The target is a NusG-like N-terminal domain-containing protein from Bacteroidales.

Target sequence: MADSEEKNQVSWYAMRDFTRPNAKLPAYKLLAQEGLEVFTPMKEQLKIKNGKRIRENVPVLHDLLFVHGLRDDIDPIVTKTQTLQYRYKKGIQRTPITIVEKEMQRFIHVVRTSDRPKYYLPGELTPDMYGNQVRIVGGPLDTFDGKLLKLRGSKKKYLIVELKGLLSVGVEVSPEYITIE

Starting minibinder: QEEEDREFFEDLEDYAYRRARSGRARARYRALLRRLRRRYRRGGLSRSEVADYFFYFYDNEEDAFLFLAQ

Here is the predicted structure of the unmutated complex.
Amino acid sequence: MADSEEKNQVSWYAMRDFTRPNAKLPAYKLLAQEGLEVFTPMKEQLKIKNGKRIRENVPVLHDLLFVHGLRDDIDPIVTKTQTLQYRYKKGIQRTPITIVEKEMQRFIHVVRTSDRPKYYLPGELTPDMYGNQVRIVGGPLDTFDGKLLKLRGSKKKYLIVELKGLLSVGVEVSPEYITIE
Amino acid sequence: QEEEDREFFEDLEDYAYRRARSGRARARYRALLRRLRRRYRRGGLSRSEVADYFFYFYDNEEDAFLFLAQ
Repeated sequence: MADSEEKNQVSWYAMRDFTRPNAKLPAYKLLAQEGLEVFTPMKEQLKIKNGKRIRENVPVLHDLLFVHGLRDDIDPIVTKTQTLQYRYKKGIQRTPITIVEKEMQRFIHVVRTSDRPKYYLPGELTPDMYGNQVRIVGGPLDTFDGKLLKLRGSKKKYLIVELKGLLSVGVEVSPEYITIE
Repeated sequence: QEEEDREFFEDLEDYAYRRARSGRARARYRALLRRLRRRYRRGGLSRSEVADYFFYFYDNEEDAFLFLAQ
């Protein structure tokens, strides 16, 4: 029953792409061509193509992406694409990891509004690296909350926003917007 | 089929190699893949099942240690 209802519900799914970084059709392009809403953090990269320098938007992480849709629409693509997988919760049930809609929108917002975000994989942020719990009042991240990143020798304040177990992003926030909780 | 199998396993090996942070991790991923490839050759797993088991163990290192110890 729960399985059936989950398949008939639009959700955000965490995915893995294990194609090589230079693959012609990485998963984020494949899924977009199939008409699905896809998110992965992007960066500009300078490349030389046909003797010309160009700026190209490429994934920050080649192997991590998020797709928004119904299982009934995503599953056929996963079945026919050997290098595309769901990421699963720990356990023998092989339950796909989903991200709550509100949490995904918060993460997307932070990534899109930040000038130079810093990304952290699971395990790269240890408990001793976190500072105060704060809430943001005003500015582009108004209403956001999270922990500050401890930085040695810097006046800059970085807010950590997380997709638990998958990816964290650190973004600079002006001290004037910070309220310590 | 043989070329598709080669490409599939090469993609898995490249993925593991690029992400290994130590020689110990690299050796672990190589051992996992060797064992799963052997089962694939004997017809006990599909390519999809190989990838599923590999990434389960990739994401769950304690379980990978237990699996390889057996």

All structures and effects described here are computed predictions, and none has been checked by experiment.

The binder mutant p.Arg47Asn+p.Ala51Leu+p.Tyr56Leu is expected to bind more weakly than the starting design, which remains the reference, or best design so far. The original residues, all in helix 3, rest against target Gln82, rest against target Phe18 and graze target Gly91, respectively. The mutant cannot be placed reliably, so the cause is unresolved.

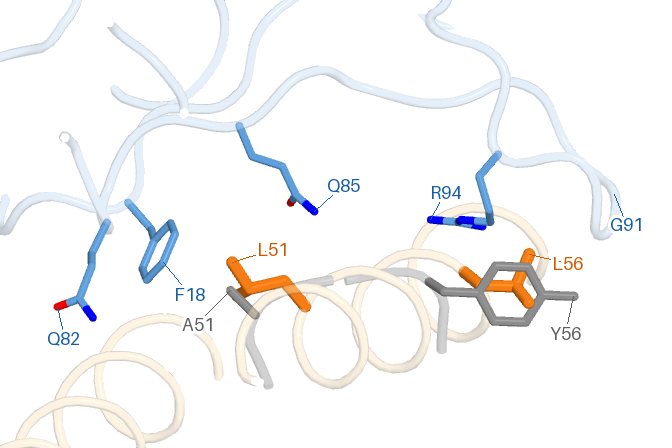
Binder p.Ala51Leu and p.Tyr56Leu with target Phe18, Gln82 and Gly91, showing old side chains in gray, new ones in orange and target residues in blue. The close-ups each come from a single predicted structure, whose polar contacts are dashed; some don't hold up in repeat predictions, and the text doesn't count them.

For p.Arg21Met, the prediction is little change in affinity. Neither side chain keeps a lasting hold on the target from this binder loop, which may be why losing the charge hardly matters. The reference stands.

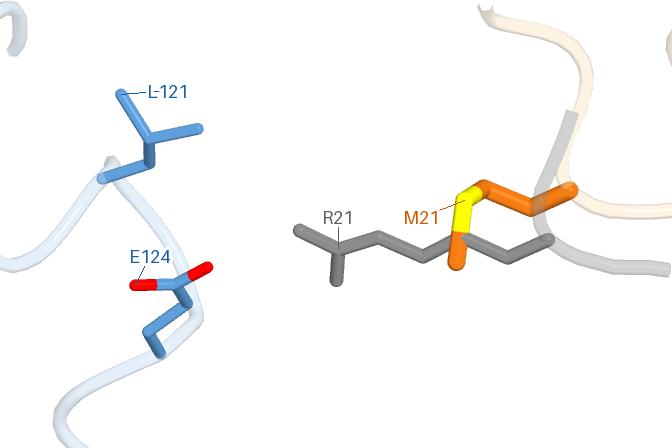
Binder p.Arg21Met with target Leu121 and Glu124.

After p.Tyr58Trp, predicted affinity is higher, and the mutant becomes the reference. Both rings only brush target Arg16 from helix 3. A broader aromatic face could suit arginine's flat, charged group, but the contacts do not explain the gain.

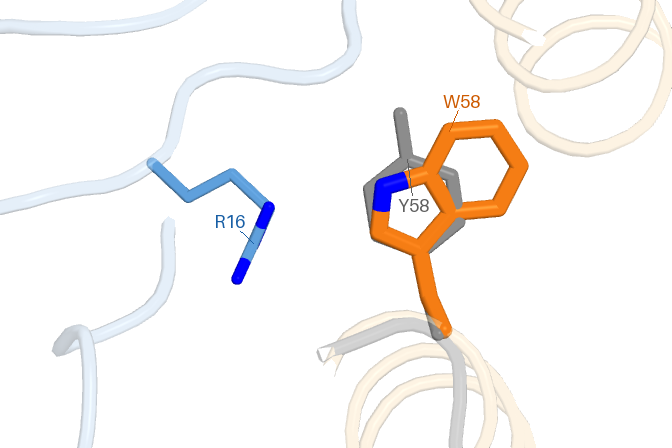
Binder p.Tyr58Trp with target Arg16.

Against the reference, p.Leu12Lys+p.Tyr15Gln+p.Arg18Leu is computed to be far worse and is dropped. In helix 1, Leu12 and Tyr15 lie against target Phe18, Tyr15 hydrogen-bonds to target Arg16 and Asp63, and binder Arg18 meets target Pro21. No dependable complex emerges for the mutant, perhaps because polar side chains replace a nonpolar cover over target Phe18.

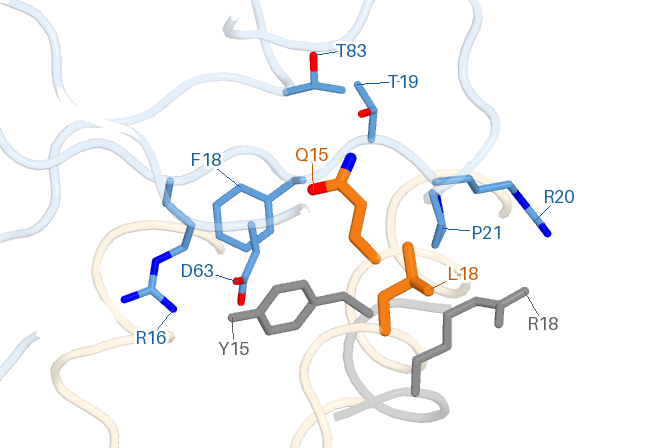
Binder p.Tyr15Gln and p.Arg18Leu with target Arg16, Phe18, Pro21 and Asp63.

Engineered into the reference, p.Asp14Tyr+p.Arg18Phe+p.Phe55Val greatly loosens predicted binding and is not kept. Binder Asp14 and Arg18 ordinarily meet target Arg20 and Pro21, while binder Phe55 spans target Arg16, Phe18 and Gln85. With both contacting helices altered and the new arrangement uncertain, no single replacement can be blamed.

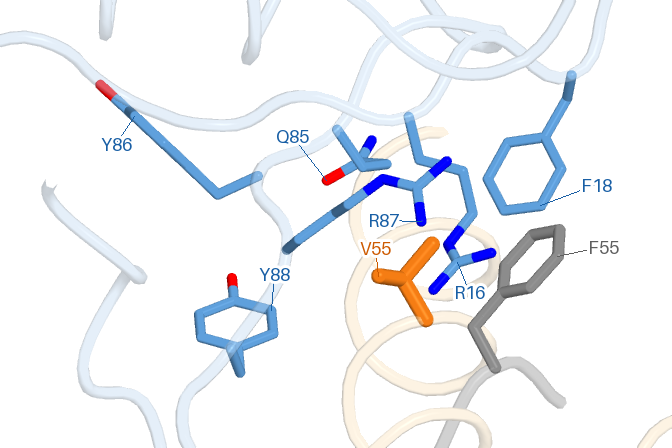
Binder p.Phe55Val with target Arg16, Phe18 and Gln85.

In the binder, p.Asp11Trp+p.Ala51Ile sharply weakens modelled binding, leaving the reference unchanged. Both original residues touch target Phe18, and Asp11 forms a salt bridge with target Arg20. Added bulk may crowd the target's ring, though the mutant's placement is too doubtful to confirm this.

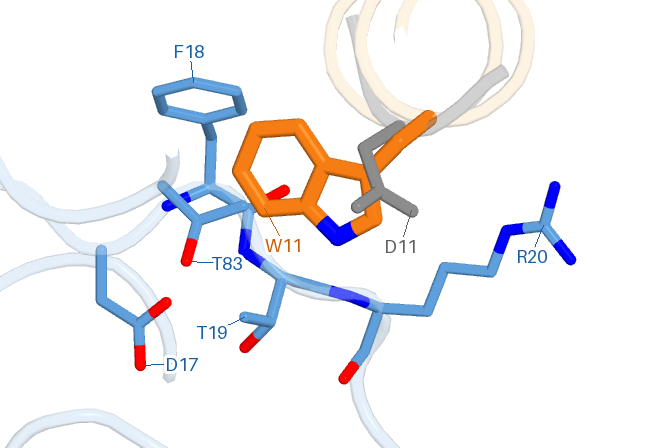
Binder p.Asp11Trp, overlaid on the earlier design's pose, with target Phe18, Arg20 and Thr83.

The expectation for p.Asp11Leu+p.Arg18Asp+p.Glu62Asp is roughly unchanged binding, so the reference stays. Binder Leu11 rests against target Phe18 and Arg20 without the old salt bridge, but binder Asp14 now pairs with Arg20, possibly compensating. Binder position 18 releases target Pro21, binder Arg47 leaves target Gln82, and position 62 has no steady contact either way.

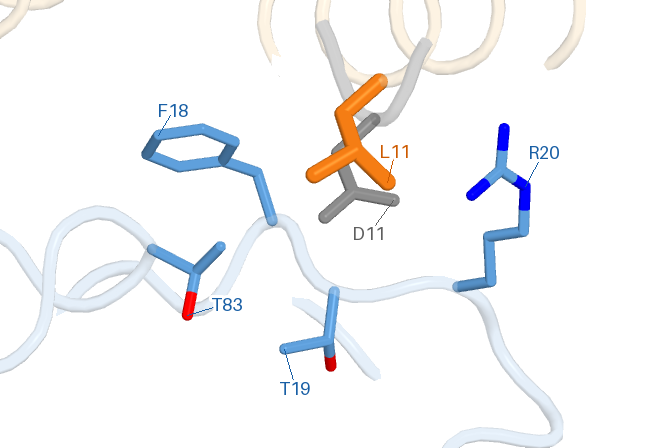
Binder p.Asp11Leu with target Phe18 and Arg20.

For p.Asp14Ala, the prediction flags a loss of affinity, and the replacement is discarded. Aspartate lies against target Arg20, which alanine scarcely reaches. Both length and negative charge probably help beside this basic side chain.

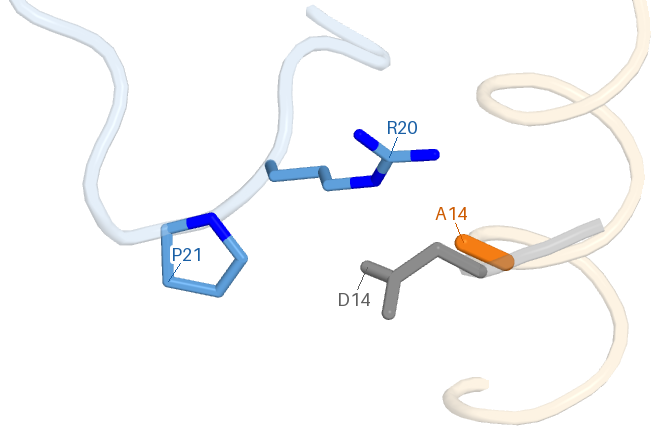
Binder p.Asp14Ala with target Arg20 and Pro21.

After p.Leu12Ile+p.Arg19His+p.Asp52Ser, computed affinity is higher, and all three replacements enter the reference. Binder Ile12 still meets target Phe18, while His19 gives up a salt bridge to target Asp63. Position 52 trades a hydrogen bond to target Gln85 and a salt bridge to target Arg94 for hydrogen bonds to target Tyr88 and Arg94.

Binder Tyr53 and Tyr56 also settle against target Arg94 and Tyr88, although some contacts with target Phe18 and Arg20 lapse. The smaller serine may let helix 3 seat better, but its contribution is not isolated.

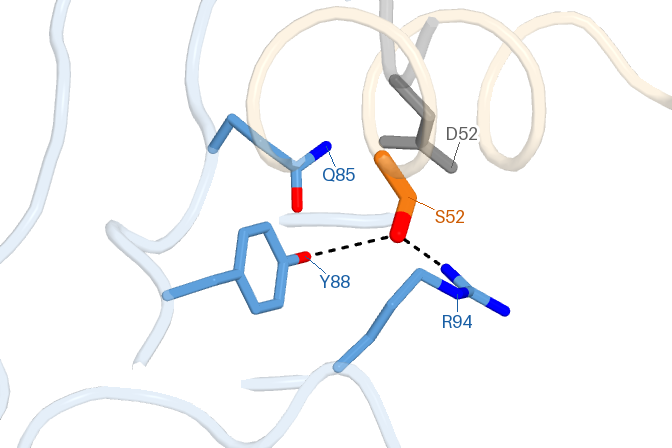
Binder p.Asp52Ser with target Gln85, Tyr88 and Arg94.

Compared with this reference, p.Tyr56Leu is predicted to be far worse and is set aside. Tyrosine covers target Tyr88, Gly91 and Arg94 and hydrogen-bonds to the Gly91 backbone. Leucine retains Tyr88 and Arg94 and reaches target Ile92, but loses Gly91. A branched side chain seems a poor substitute for a flat ring against this loop.

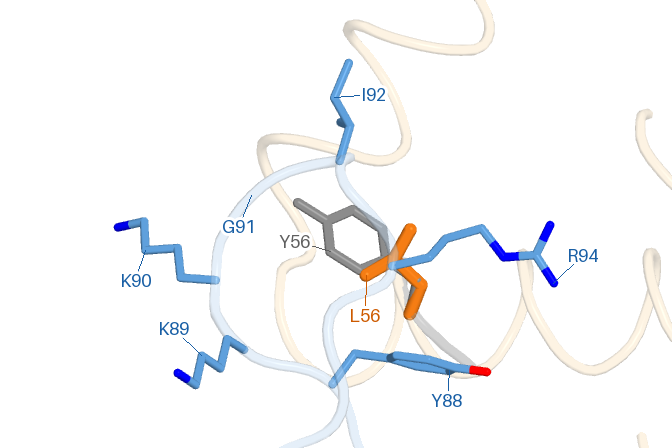
Binder p.Tyr56Leu with target Tyr88, Gly91, Ile92 and Arg94.

Built into the reference, p.Ile12Phe+p.Tyr56Trp severely loosens modelled binding and is not retained. It enlarges the side chains facing target Phe18 and the target loop around Gly91, and yields no trustworthy complex. Either site, or both, may lack the room.

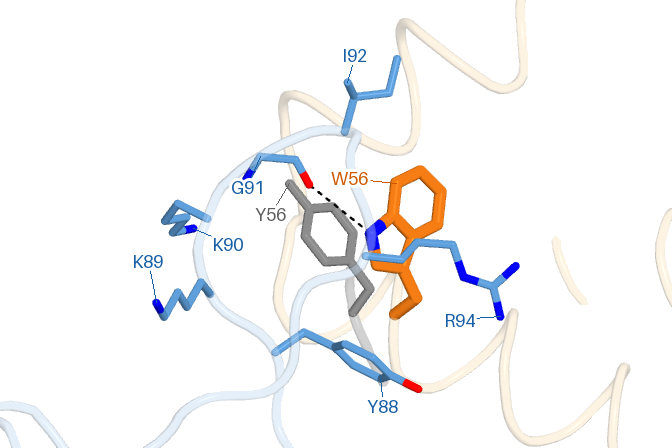
Binder p.Tyr56Trp with target Tyr88, Gly91 and Arg94.

In binder helix 1, p.Phe8Thr weakens predicted binding, so the reference holds. Phenylalanine leans on target Gln82, whereas threonine only skims target Gln82 and Phe18. Binder Phe55 also leaves target Gln85, and binder Asp59 loses its hydrogen bond to the target Tyr88 backbone, suggesting that the disturbance spreads to helix 3.

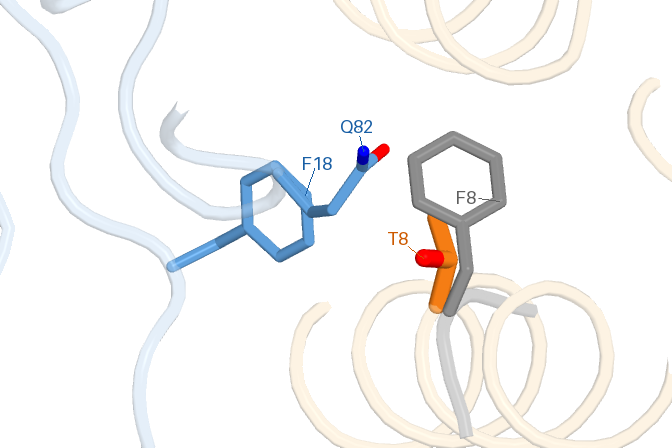
Binder p.Phe8Thr with target Phe18 and Gln82.

The replacement p.Tyr56Phe is expected to strengthen binding and gives the new reference. Removing the hydroxyl forfeits the hydrogen bond to target Gly91, yet the ring keeps its packing partners and adds target Ile92 and Gln93. Binder Phe8 and Ala51 regain target Phe18, and binder Tyr53 hydrogen-bonds to target Arg94. Read alongside the leucine mutant, this suggests that the ring matters more than the hydroxyl.

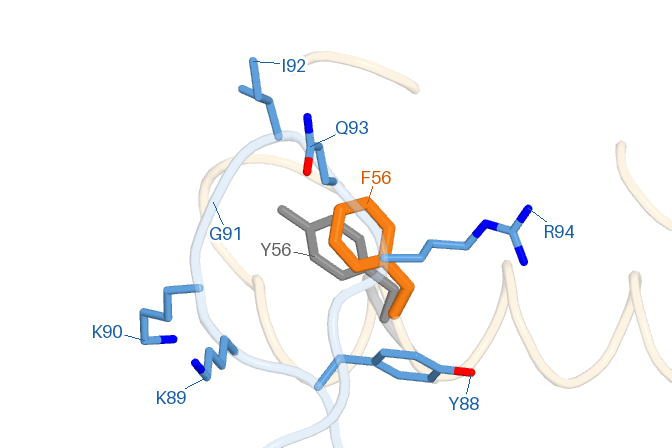
Binder p.Tyr56Phe with target Tyr88, Gly91, Ile92, Gln93 and Arg94.

For p.Asp11Leu+p.Arg18Gly+p.Ser52Glu, a large affinity loss is predicted, and the reference is retained. The mutant has no reliable placement. Since Leu11 is tolerated in an earlier combination, suspicion falls more on glycine, which can destabilize a helix, and on glutamate, which may not fit where serine bonds to target Tyr88 and Arg94.

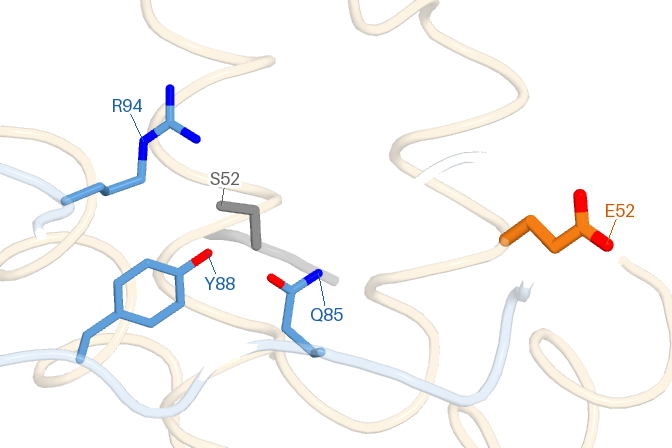
Binder p.Ser52Glu, overlaid on the earlier design's pose, with target Gln85, Tyr88 and Arg94.

After p.Ser48Asn+p.Asp59Tyr, modelled affinity is much lower, and neither replacement is kept. Position 48 exchanges contact with target Thr79 for a hydrogen bond to the target Val78 backbone. Binder Tyr59 hydrogen-bonds to target Arg16, but lacks aspartate's salt bridge there and the bonds to target Tyr88 and Lys90. Losing that network is a plausible cause, though Asn48 may contribute.

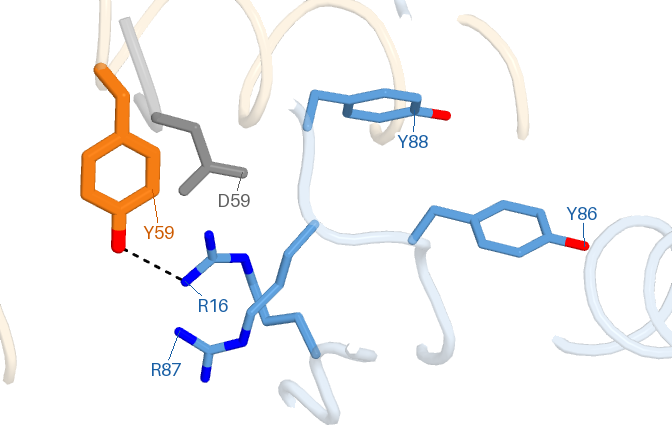
Binder p.Asp59Tyr with target Arg16, Arg87 and Tyr88.

Set against the reference, p.Phe55Ser+p.Phe57Tyr is computed to be better and is adopted. Where binder Phe55 offers only packing, serine hydrogen-bonds to target Arg16 and the target Tyr86 backbone while touching target Phe18 and Tyr88. Binder Arg18, Ser48 and Phe54 gain contacts, while Phe8, Asp11 and Phe56 each shed some. A small polar residue may allow a closer fit. Position 57 has no steady target contact before or after, but an indirect contribution remains possible.

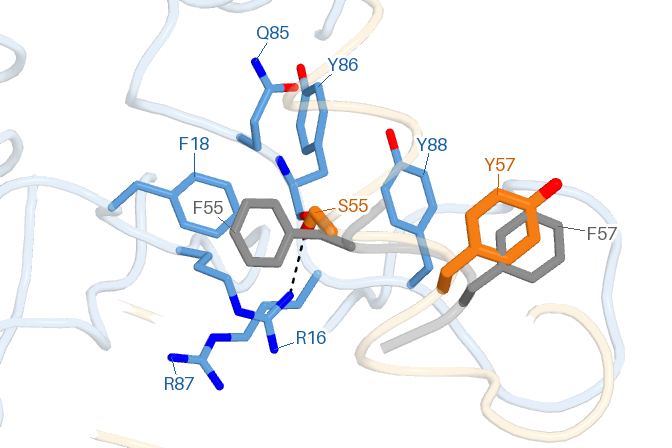
Binder p.Phe55Ser+p.Phe57Tyr with target Arg16, Phe18, Tyr86 and Tyr88.

This last mutant is the best overall, with a confidently modelled interface and far better predicted binding than the start. It carries p.Leu12Ile+p.Arg19His+p.Asp52Ser+p.Phe55Ser+p.Tyr56Phe+p.Phe57Tyr+p.Tyr58Trp.

Final sequence: QEEEDREFFEDIEDYAYRHARSGRARARYRALLRRLRRRYRRGGLSRSEVASYFSFYWDNEEDAFLFLAQ

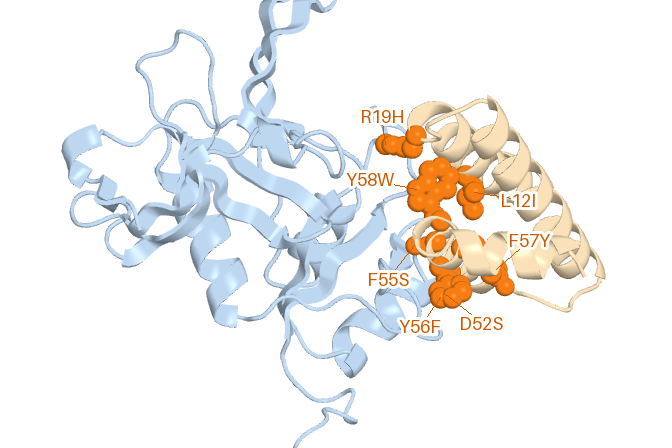
The final complex, with the target pale blue, the binder pale orange and side chains that differ from the start as orange spheres.

The predictions favor a binder that surrounds target Phe18 with nonpolar surface and offers polar partners to target Arg16, Arg20 and Arg94. In binder helix 1, that means Ile12 and Tyr15 against the target's ring, Phe8 against target Gln82, and acidic residues, including Asp14, near target Arg20. In helix 3, single replacements support phenylalanine at 56 and tryptophan at 58. Combined replacements point to small hydrogen-bonding residues at 52 and 55, and to aspartate at 59 opposite target Arg16.

The predictions disfavor shortening the binder's side chains at 8 or 14, or removing the ring at 56. Less certainly, because the replacements come in groups, they argue against extra bulk at 51, tryptophan at 11 or 56, and polar substitutes for the residues covering target Phe18 from 12 and 15.